Mutating a nanobody against an SDR family protein

The starting design is a 120-residue nanobody that sits against putative dehydrogenase/reductase SDR family member 11-like, from Aspidochirotida, largely through its framework.

Target sequence: MHRWVGRVAMVTGAANGIGAATAKMLVDNGMKVAAVNWMKDFKACEDLADNLNKGQAERRLLPILCDISKEDQVLSMFKQIRAEFGRLDVCVNSAGVGPVGGDLIEGNTESWKLILDVNVIGLSLCTREAIRLMRERTDNSGYVIHIGSYCGHRIPNNHQLHFYAASKHAVKVLTEGLRRELRAINSNIRISSISPGAVDTQFGSDIITDLRTRPSLSSEDVADQVLHCLKQPQHVQVSQGKPILVDDQWSLVVSRH

Starting nanobody: QVQLQESGGGLVQPGGSLRLSCAASGFTLSKTDMYWVRQAPEKGLEWVSTIKYTDDTIYYKDSVKGRFTVSRDNAKNTLYLQMNSLKPEDAAQYYCATDNPGGMPGSFYRGQGTQVTVSS

In silico complex, binder last:
Amino acid sequence: MHRWVGRVAMVTGAANGIGAATAKMLVDNGMKVAAVNWMKDFKACEDLADNLNKGQAERRLLPILCDISKEDQVLSMFKQIRAEFGRLDVCVNSAGVGPVGGDLIEGNTESWKLILDVNVIGLSLCTREAIRLMRERTDNSGYVIHIGSYCGHRIPNNHQLHFYAASKHAVKVLTEGLRRELRAINSNIRISSISPGAVDTQFGSDIITDLRTRPSLSSEDVADQVLHCLKQPQHVQVSQGKPILVDDQWSLVVSRH
Amino acid sequence: QVQLQESGGGLVQPGGSLRLSCAASGFTLSKTDMYWVRQAPEKGLEWVSTIKYTDDTIYYKDSVKGRFTVSRDNAKNTLYLQMNSLKPEDAAQYYCATDNPGGMPGSFYRGQGTQVTVSS
Repeated sequence: MHRWVGRVAMVTGAANGIGAATAKMLVDNGMKVAAVNWMKDFKACEDLADNLNKGQAERRLLPILCDISKEDQVLSMFKQIRAEFGRLDVCVNSAGVGPVGGDLIEGNTESWKLILDVNVIGLSLCTREAIRLMRERTDNSGYVIHIGSYCGHRIPNNHQLHFYAASKHAVKVLTEGLRRELRAINSNIRISSISPGAVDTQFGSDIITDLRTRPSLSSEDVADQVLHCLKQPQHVQVSQGKPILVDDQWSLVVSRH
Repeated sequence: QVQLQESGGGLVQPGGSLRLSCAASGFTLSKTDMYWVRQAPEKGLEWVSTIKYTDDTIYYKDSVKGRFTVSRDNAKNTLYLQMNSLKPEDAAQYYCATDNPGGMPGSFYRGQGTQVTVSS
């Protein structure tokens, strides 16, 4: 991690769960972080900043209020990142929503729009602007990391998650598309996707009732996968990580990632 | 139709006080989370406070804690922000906001805002 010390990251969905754990891990490893979240639970971003900035000569974490589904707010957010830190080196897309009503037969149009507007459009806006800022440097270095889901690779049994799973499959396609675009312009910017199994987060417990009684990954377990990607030498790109619990009875035989 | 209308802004000296009002219509204010946010010229949005509808817990940005007080008048369907000991850095357009009024996922509403100016 020594080459990342003093470098700048942004983390969306930073108020809780995987995003908060990732933002903390990045600061603990010597990075400066823009911690991005919308209205709900934004106090948690402020608290994280107060805790991590205490006793520091320079600001280590900047909380930013932003609805990533709104292009004007995303553009304003990147102006703030540029003004405060002068650069961006890492973009972690951890924000996501999965409200009830994501099935088709009984589904709710506003739920479908929200899922796509945050999980696909918002992720895409943040990624596009992050790459624009990274490419202003002469080395064209940087790293984009998407926090996906096992729902990007499988259709979950809960029909309410169908539109959420569709959004995560779209991110999977866009991840490979971006990798090809970056290669076509001979960019040094890397891209990885981390697709965890069930994680013990407020998001997970709100939508995964059948998994409440089962062991789950911690947010720190997922943040450690982000750390693993960053530790790799520049010529190595982790294409995808699929962390699961070791005591998953069937997956231990057939799944190694 | 969901609407929010802020009022009570104005010019005040450092150390002064203002009370902002946010009149809500088209939804029951006490059945949704309510927020105060602000925006200074050429700055991004800044979160100021939250009141949770489930348990009436109120959160404040640390820089305003002890100086600002959120309150609610359910009979008037109105949210208030009492601002005391105002500082130049508090000067901004102030908005009240809500998400998911009436249980609509992803909905977000704010008013047009009211201007607070702090000058010596």

All structures and binding changes here come from computer prediction, not laboratory measurement. Numbering runs sequentially along each chain rather than following an antibody scheme.

The binder's Tyr35, Val37, Leu45 and Phe108 gather around target Trp38 and Met39. Binder Trp47 and Tyr59 lie against a helix, where binder Lys61 and Asp62 form salt bridges with target Glu46 and Lys43, respectively. In the CDR3 loop, Met104 rests on target Glu110. Each mutant is made from, and compared with, the parent sequence, meaning the best design so far.

1. Problem: If the starting design acquires L29F, G102Y, M104K and F108R, which way does predicted binding move? Solution: Upward, and this mutant becomes the parent sequence. Arg108 keeps phenylalanine's contact with target Trp38 but trades Met39 for a salt bridge with Asp67. Binder position 104 lets go of target Glu110, while 29 and 102 make no lasting contact. The new charge pair is a plausible cause, though four mutations arrive together.

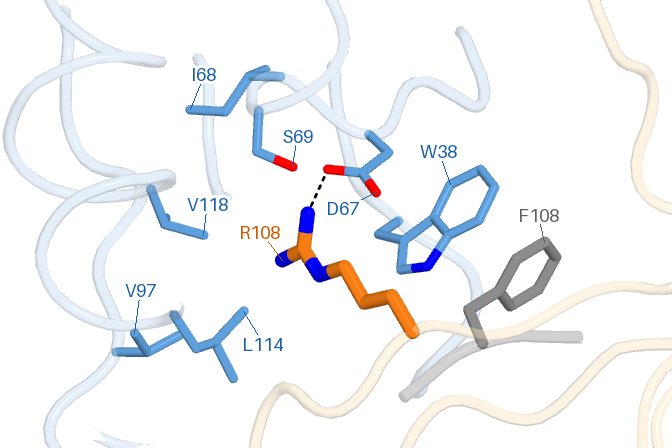
F108R near target Trp38 and Asp67, with the old side chain gray, the new one orange and target residues blue. The close-ups each come from a single predicted structure, whose polar contacts are dashed; a bond that most other predictions lack is treated as absent in the text.

2. Problem: Good or bad for modelled binding: S107P? Solution: Neither, so the parent sequence stays. In CDR3, Ser107 grazes target Leu114, whereas proline rests on Glu110, and binder Pro105 settles onto target Leu114. The added packing brings no evident benefit.

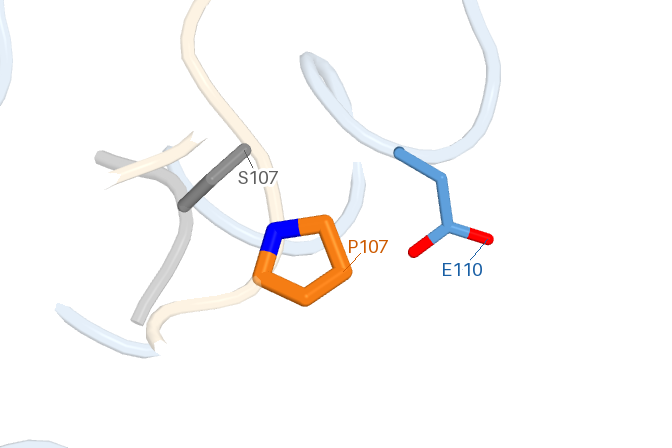
S107P beside target Glu110, with the old binder laid onto the new pose.

3. Problem: Is computed binding worse or better with K104A? Solution: Neither, and the mutation is dropped. Lys104 has no stable partner, while alanine meets target Ser111. The long, charged side chain appears dispensable here.

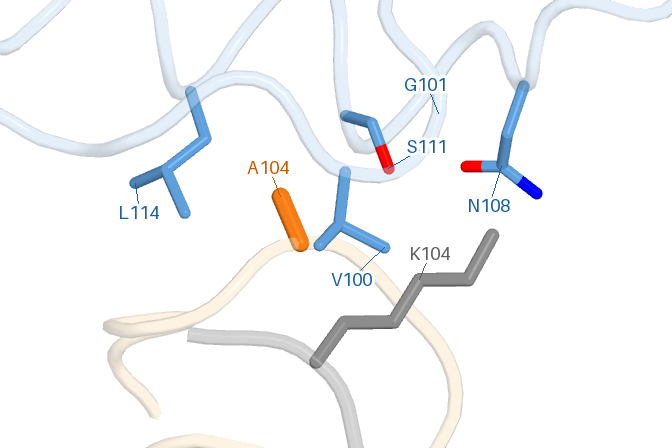
K104A near target Val100, Asn108 and Ser111.

4. Problem: Is the Y35N, T98I, G106D, R108K mutant predicted to bind worse than the parent sequence? Solution: Yes, far worse. Lys108 still lies on target Trp38 but loses the Asp67 salt bridge. The other mutated positions keep their contacts, and binder Asp99 gains target Lys40. The lost bridge may matter, but its share cannot be separated.

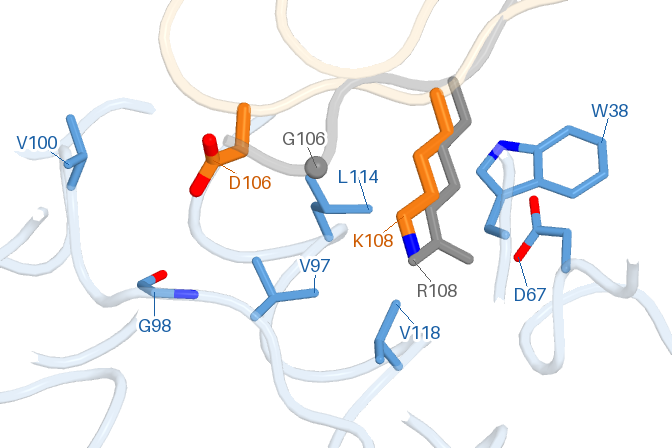
R108K and G106D near target Trp38, Asp67 and Leu114.

5. Problem: If the parent sequence acquires R108F, which way is binding expected to move? Solution: Sharply downward. Phenylalanine returns to target Trp38 and Met39 but cannot pair with Asp67, and binder Val37 loses target Leu65. This lone reversal isolates the value of Arg108, and suggests that aromatic packing cannot replace its charge.

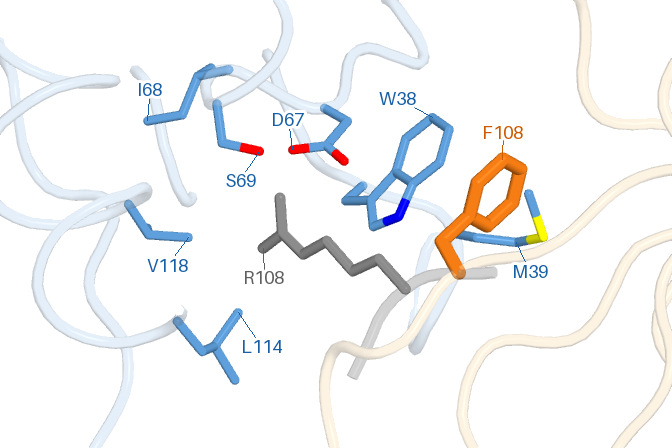
R108F near target Trp38, Met39 and Asp67.

6. Problem: Good or bad for predicted binding: A97T, T98F, P105G and R108V? Solution: Very bad. The binder shifts, and Val108 touches target Asp67 without a salt bridge and leaves Trp38. Binder position 97 stays on target Met39, 98 loses its faint contact there, and Gly105 only skims the surface. Losing arginine is a likely contributor.

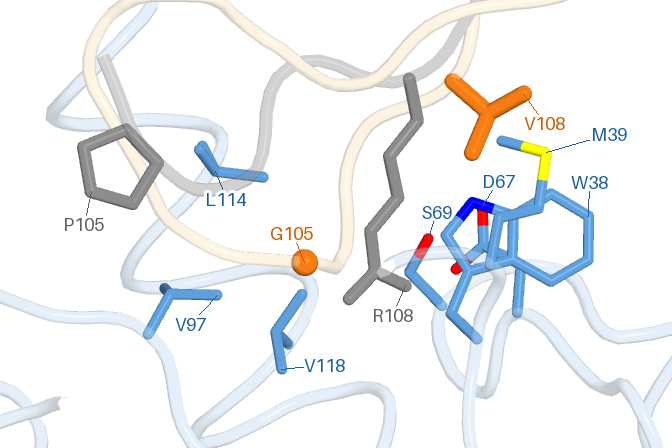
R108V and P105G near target Trp38, Asp67 and Leu114.

7. Problem: Is modelled binding worse or better with Y35L, G106L and R108I? Solution: Far worse. The mutant cannot be placed reliably, so its contacts are unknown. It gives up both the tyrosine on target Met39 and the arginine paired with target Asp67, for which aliphatic side chains may be poor substitutes.

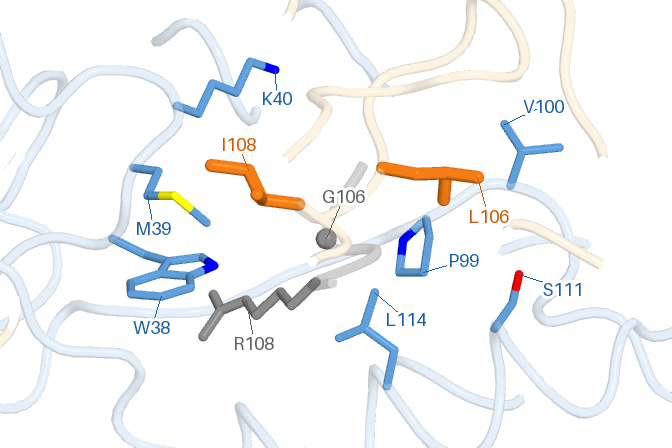
R108I and G106L with target Trp38, Met39 and Leu114.

8. Problem: Is the N100S mutant expected to bind worse than the parent sequence? Solution: No, better, and the mutation is carried forward. Neither asparagine nor serine holds a target contact, but binder Pro105 now reaches target Val100, and binder Arg108 adds target Leu114. The smaller side chain may help indirectly, by letting CDR3 settle closer.

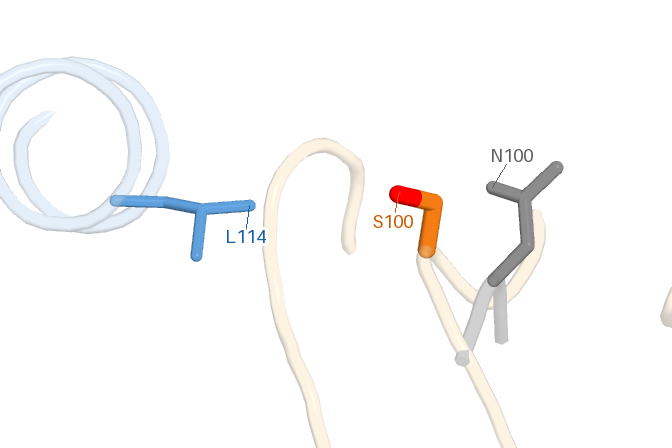
N100S with target Leu114.

9. Problem: If the parent sequence takes on D99V, where does computed binding go? Solution: Steeply down. Asp99, in CDR3, brushes target Trp38, Met39 and Lys40. Valine presses on Met39, and binder Val37 loses its own hold on that residue. Aspartate may support the loop's shape or complement the nearby lysine's charge.

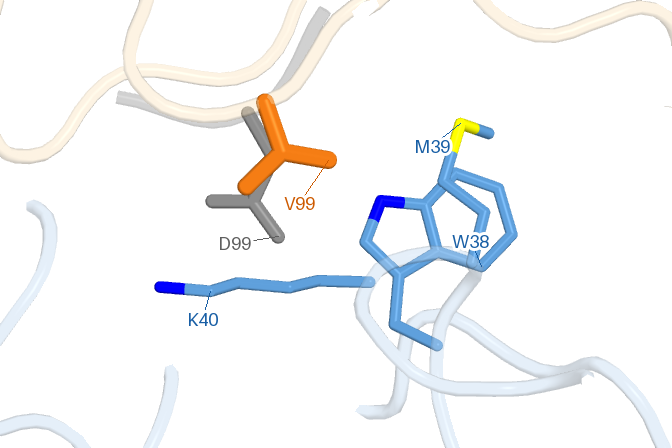
D99V beside target Trp38, Met39 and Lys40.

10. Problem: Good or bad for expected binding: Y35A, A97Y, S100N and Y109F? Solution: Very bad. Ala35 keeps target Met39 but loses Lys40, while the bulkier Tyr97 adds target Trp38. Binder positions 100 and 109 remain without partners, Val37 leaves target Met39, and Arg108 leaves target Leu114. Disturbed packing around the methionine and reversal of the helpful N100S may both contribute.

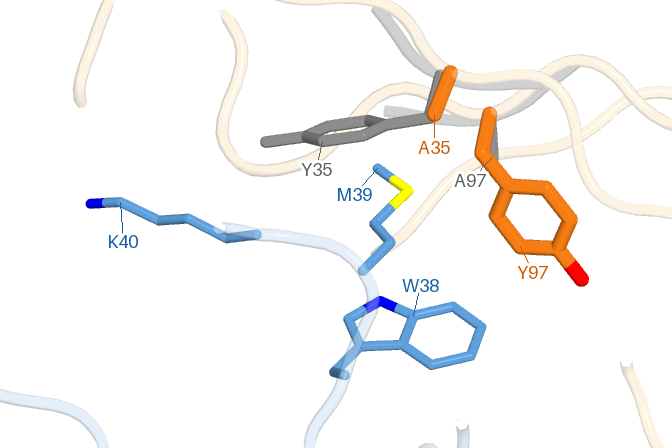
A97Y and Y35A beside target Trp38, Met39 and Lys40.

11. Problem: Is predicted binding worse or better with Y35V, Y59E, S107R and R108Y? Solution: Worse. Arg107 gains salt bridges with target Glu110 and Asp117, though it also approaches the positive Lys70. Tyr108 loses target Asp67, Val35 loses target Lys40, and Glu59 stays on target Lys43. Binder Val37 and Pro105 also lose earlier contacts, so the new bridges apparently cannot cover the losses.

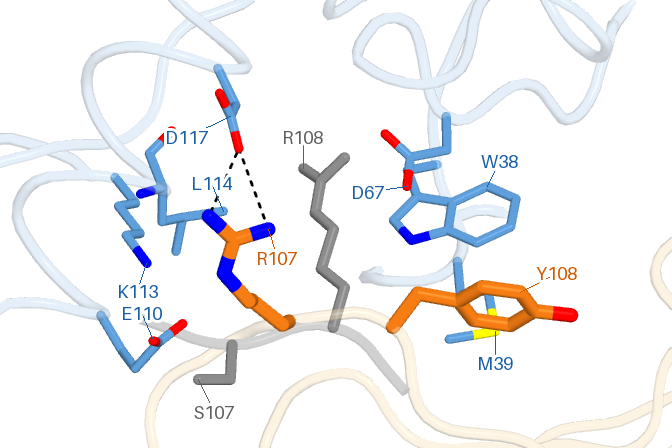
R108Y and S107R near target Asp67, Glu110 and Asp117.

12. Problem: Is the T98N mutant modelled as a worse binder than the parent sequence? Solution: Yes. Both side chains only graze target Met39, but the binder shifts and its Pro105 leaves target Val100. Branched threonine may help brace the base of CDR3.

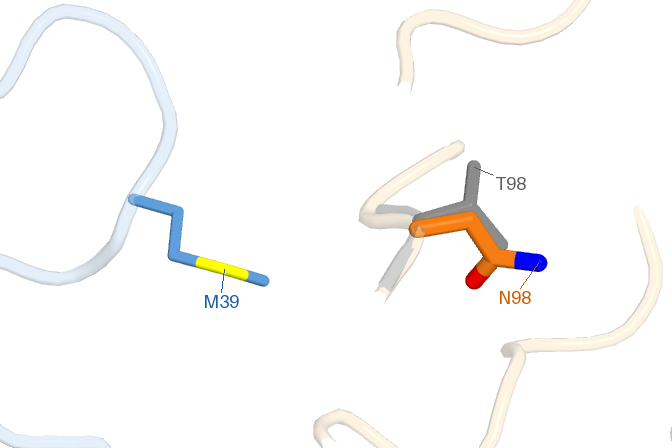
T98N beside target Met39.

13. Problem: If the parent sequence acquires K104R, which way does predicted binding move? Solution: Probably nowhere, and lysine stays. Arginine forms a salt bridge with target Glu110, where lysine has no lasting contact. Such a pair may only just repay the cost of shedding water and fixing a flexible side chain.

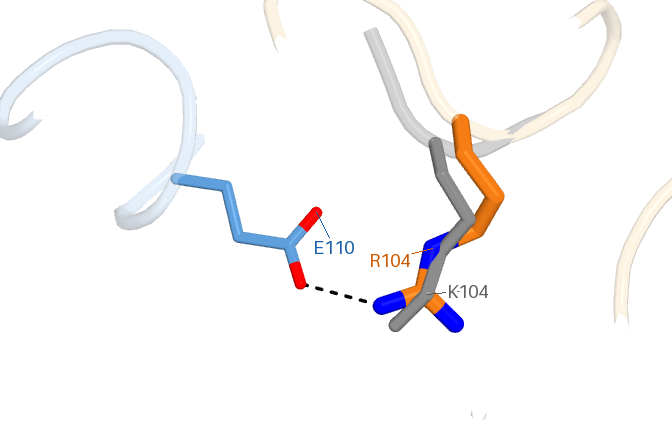
K104R beside target Glu110.

14. Problem: Good or bad for computed binding: D56G, G103V and S107P? Solution: Bad. Position 56, in CDR2, has no partner either way. Val103 gains target Ser111, Pro107 loses serine's light contacts, and binder Pro105 moves from target Val100 to Val97. Valine and proline both restrict the backbone and may reshape CDR3 unfavorably.

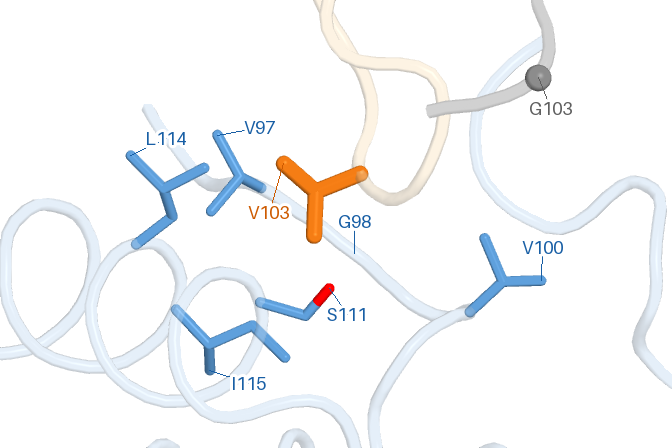
G103V near target Val97, Val100 and Ser111, with the old binder laid onto the new pose.

15. Problem: Is binding expected to be worse or better with R108K? Solution: Worse. Lysine keeps the charge but loses arginine's contacts with target Trp38, Asp67 and Leu114, and binder Pro105 leaves target Val100. Arginine's flat guanidinium group, able to stack and donate several hydrogen bonds, seems to offer more than charge alone.

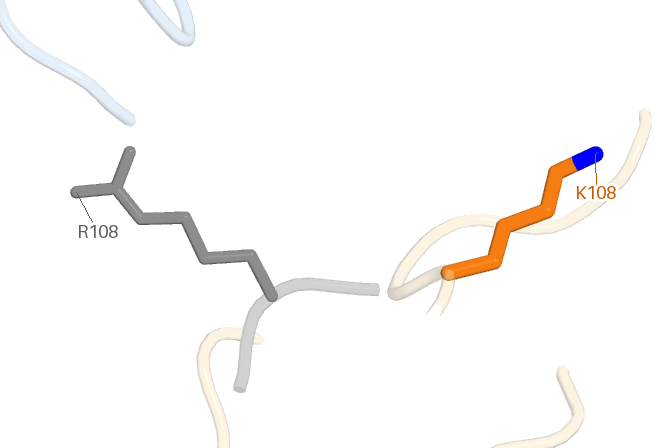
R108K, with the old binder laid onto the new pose and no target residue close enough to draw.

16. Problem: Is the D56G, P105G, G106W mutant predicted to bind worse than the parent sequence? Solution: No, better, and all three mutations are kept. Where Gly106 only skims the target, Trp106 packs against target Trp38, Asp67, Ile68, Val97, Leu114 and Val118, and hydrogen-bonds to Asp67. The binder shifts, its Arg108 gives up target Trp38 and Asp67, and its Tyr102 gains target Asn108 and Glu110. Gly105 loses proline's packing on target Val100 and backbone hydrogen bond to Ser111, while Gly56 still has no partner. The large indole filling a mostly hydrophobic pocket is the likeliest explanation, though no mutant isolates it.

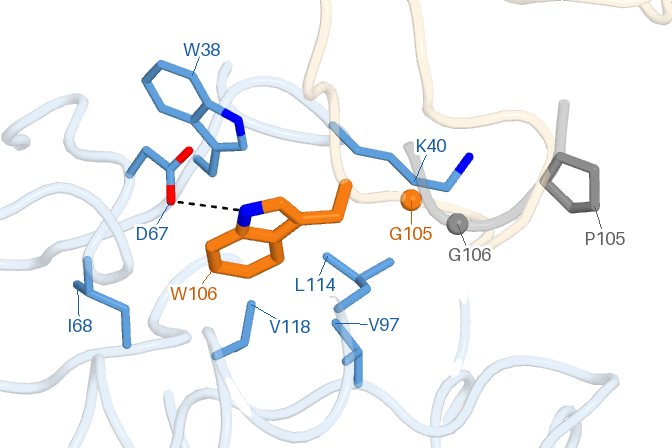
G106W and P105G near target Trp38, Lys40, Asp67 and Leu114, with the old binder laid onto the new pose.

17. Problem: If the parent sequence acquires G105P, which way does modelled binding move? Solution: Downward. Proline lies against target Lys40, which glycine only brushes, so more contact is not enough. Glycine's flexibility may help the loop seat neighboring Trp106.

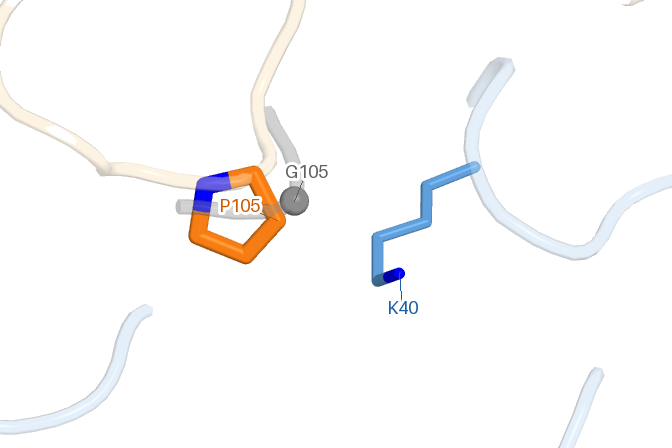
G105P beside target Lys40.

The best design is mutant 16, which has a confidently modelled interface and is predicted to bind far better than the start. It carries L29F, D56G, N100S, G102Y, M104K, P105G, G106W and F108R.

Final nanobody: QVQLQESGGGLVQPGGSLRLSCAASGFTFSKTDMYWVRQAPEKGLEWVSTIKYTDGTIYYKDSVKGRFTVSRDNAKNTLYLQMNSLKPEDAAQYYCATDSPYGKGWSRYRGQGTQVTVSS

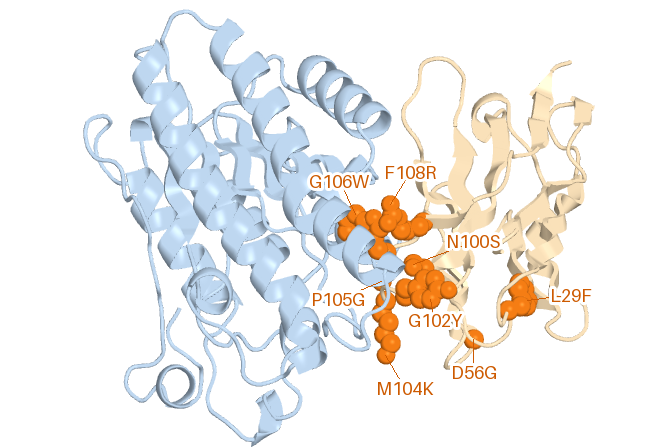
The final complex, with the target pale blue, the binder pale orange and side chains that differ from the start as orange spheres.

The predictions favor a binder that surrounds target Trp38, Met39 and Leu65 with hydrophobic and aromatic side chains, here Tyr35, Val37, Leu45, Trp47 and Ala97. Binder Lys61 and Asp62 complement target Glu46 and Lys43, although no mutant tests them.

In CDR3, they favor a large, flat hydrogen-bond donor beside target Trp38 and Asp67. Binder Arg108 fills that role first. In the final design Trp106 takes over, while Arg108 pairs with target Asp117 and rests on Leu114. The supporting loop does best with Thr98, Asp99, a small Ser100 and, next to the tryptophan, a flexible Gly105.

The predictions argue against replacing Arg108 while it holds target Asp67, even with lysine, and against valine at binder position 99 or proline just before Trp106. Every mutant that shrinks binder Tyr35 also fares worse, though always alongside other mutations. Extra contacts from binder positions 104 and 107 bring no predicted gain on their own.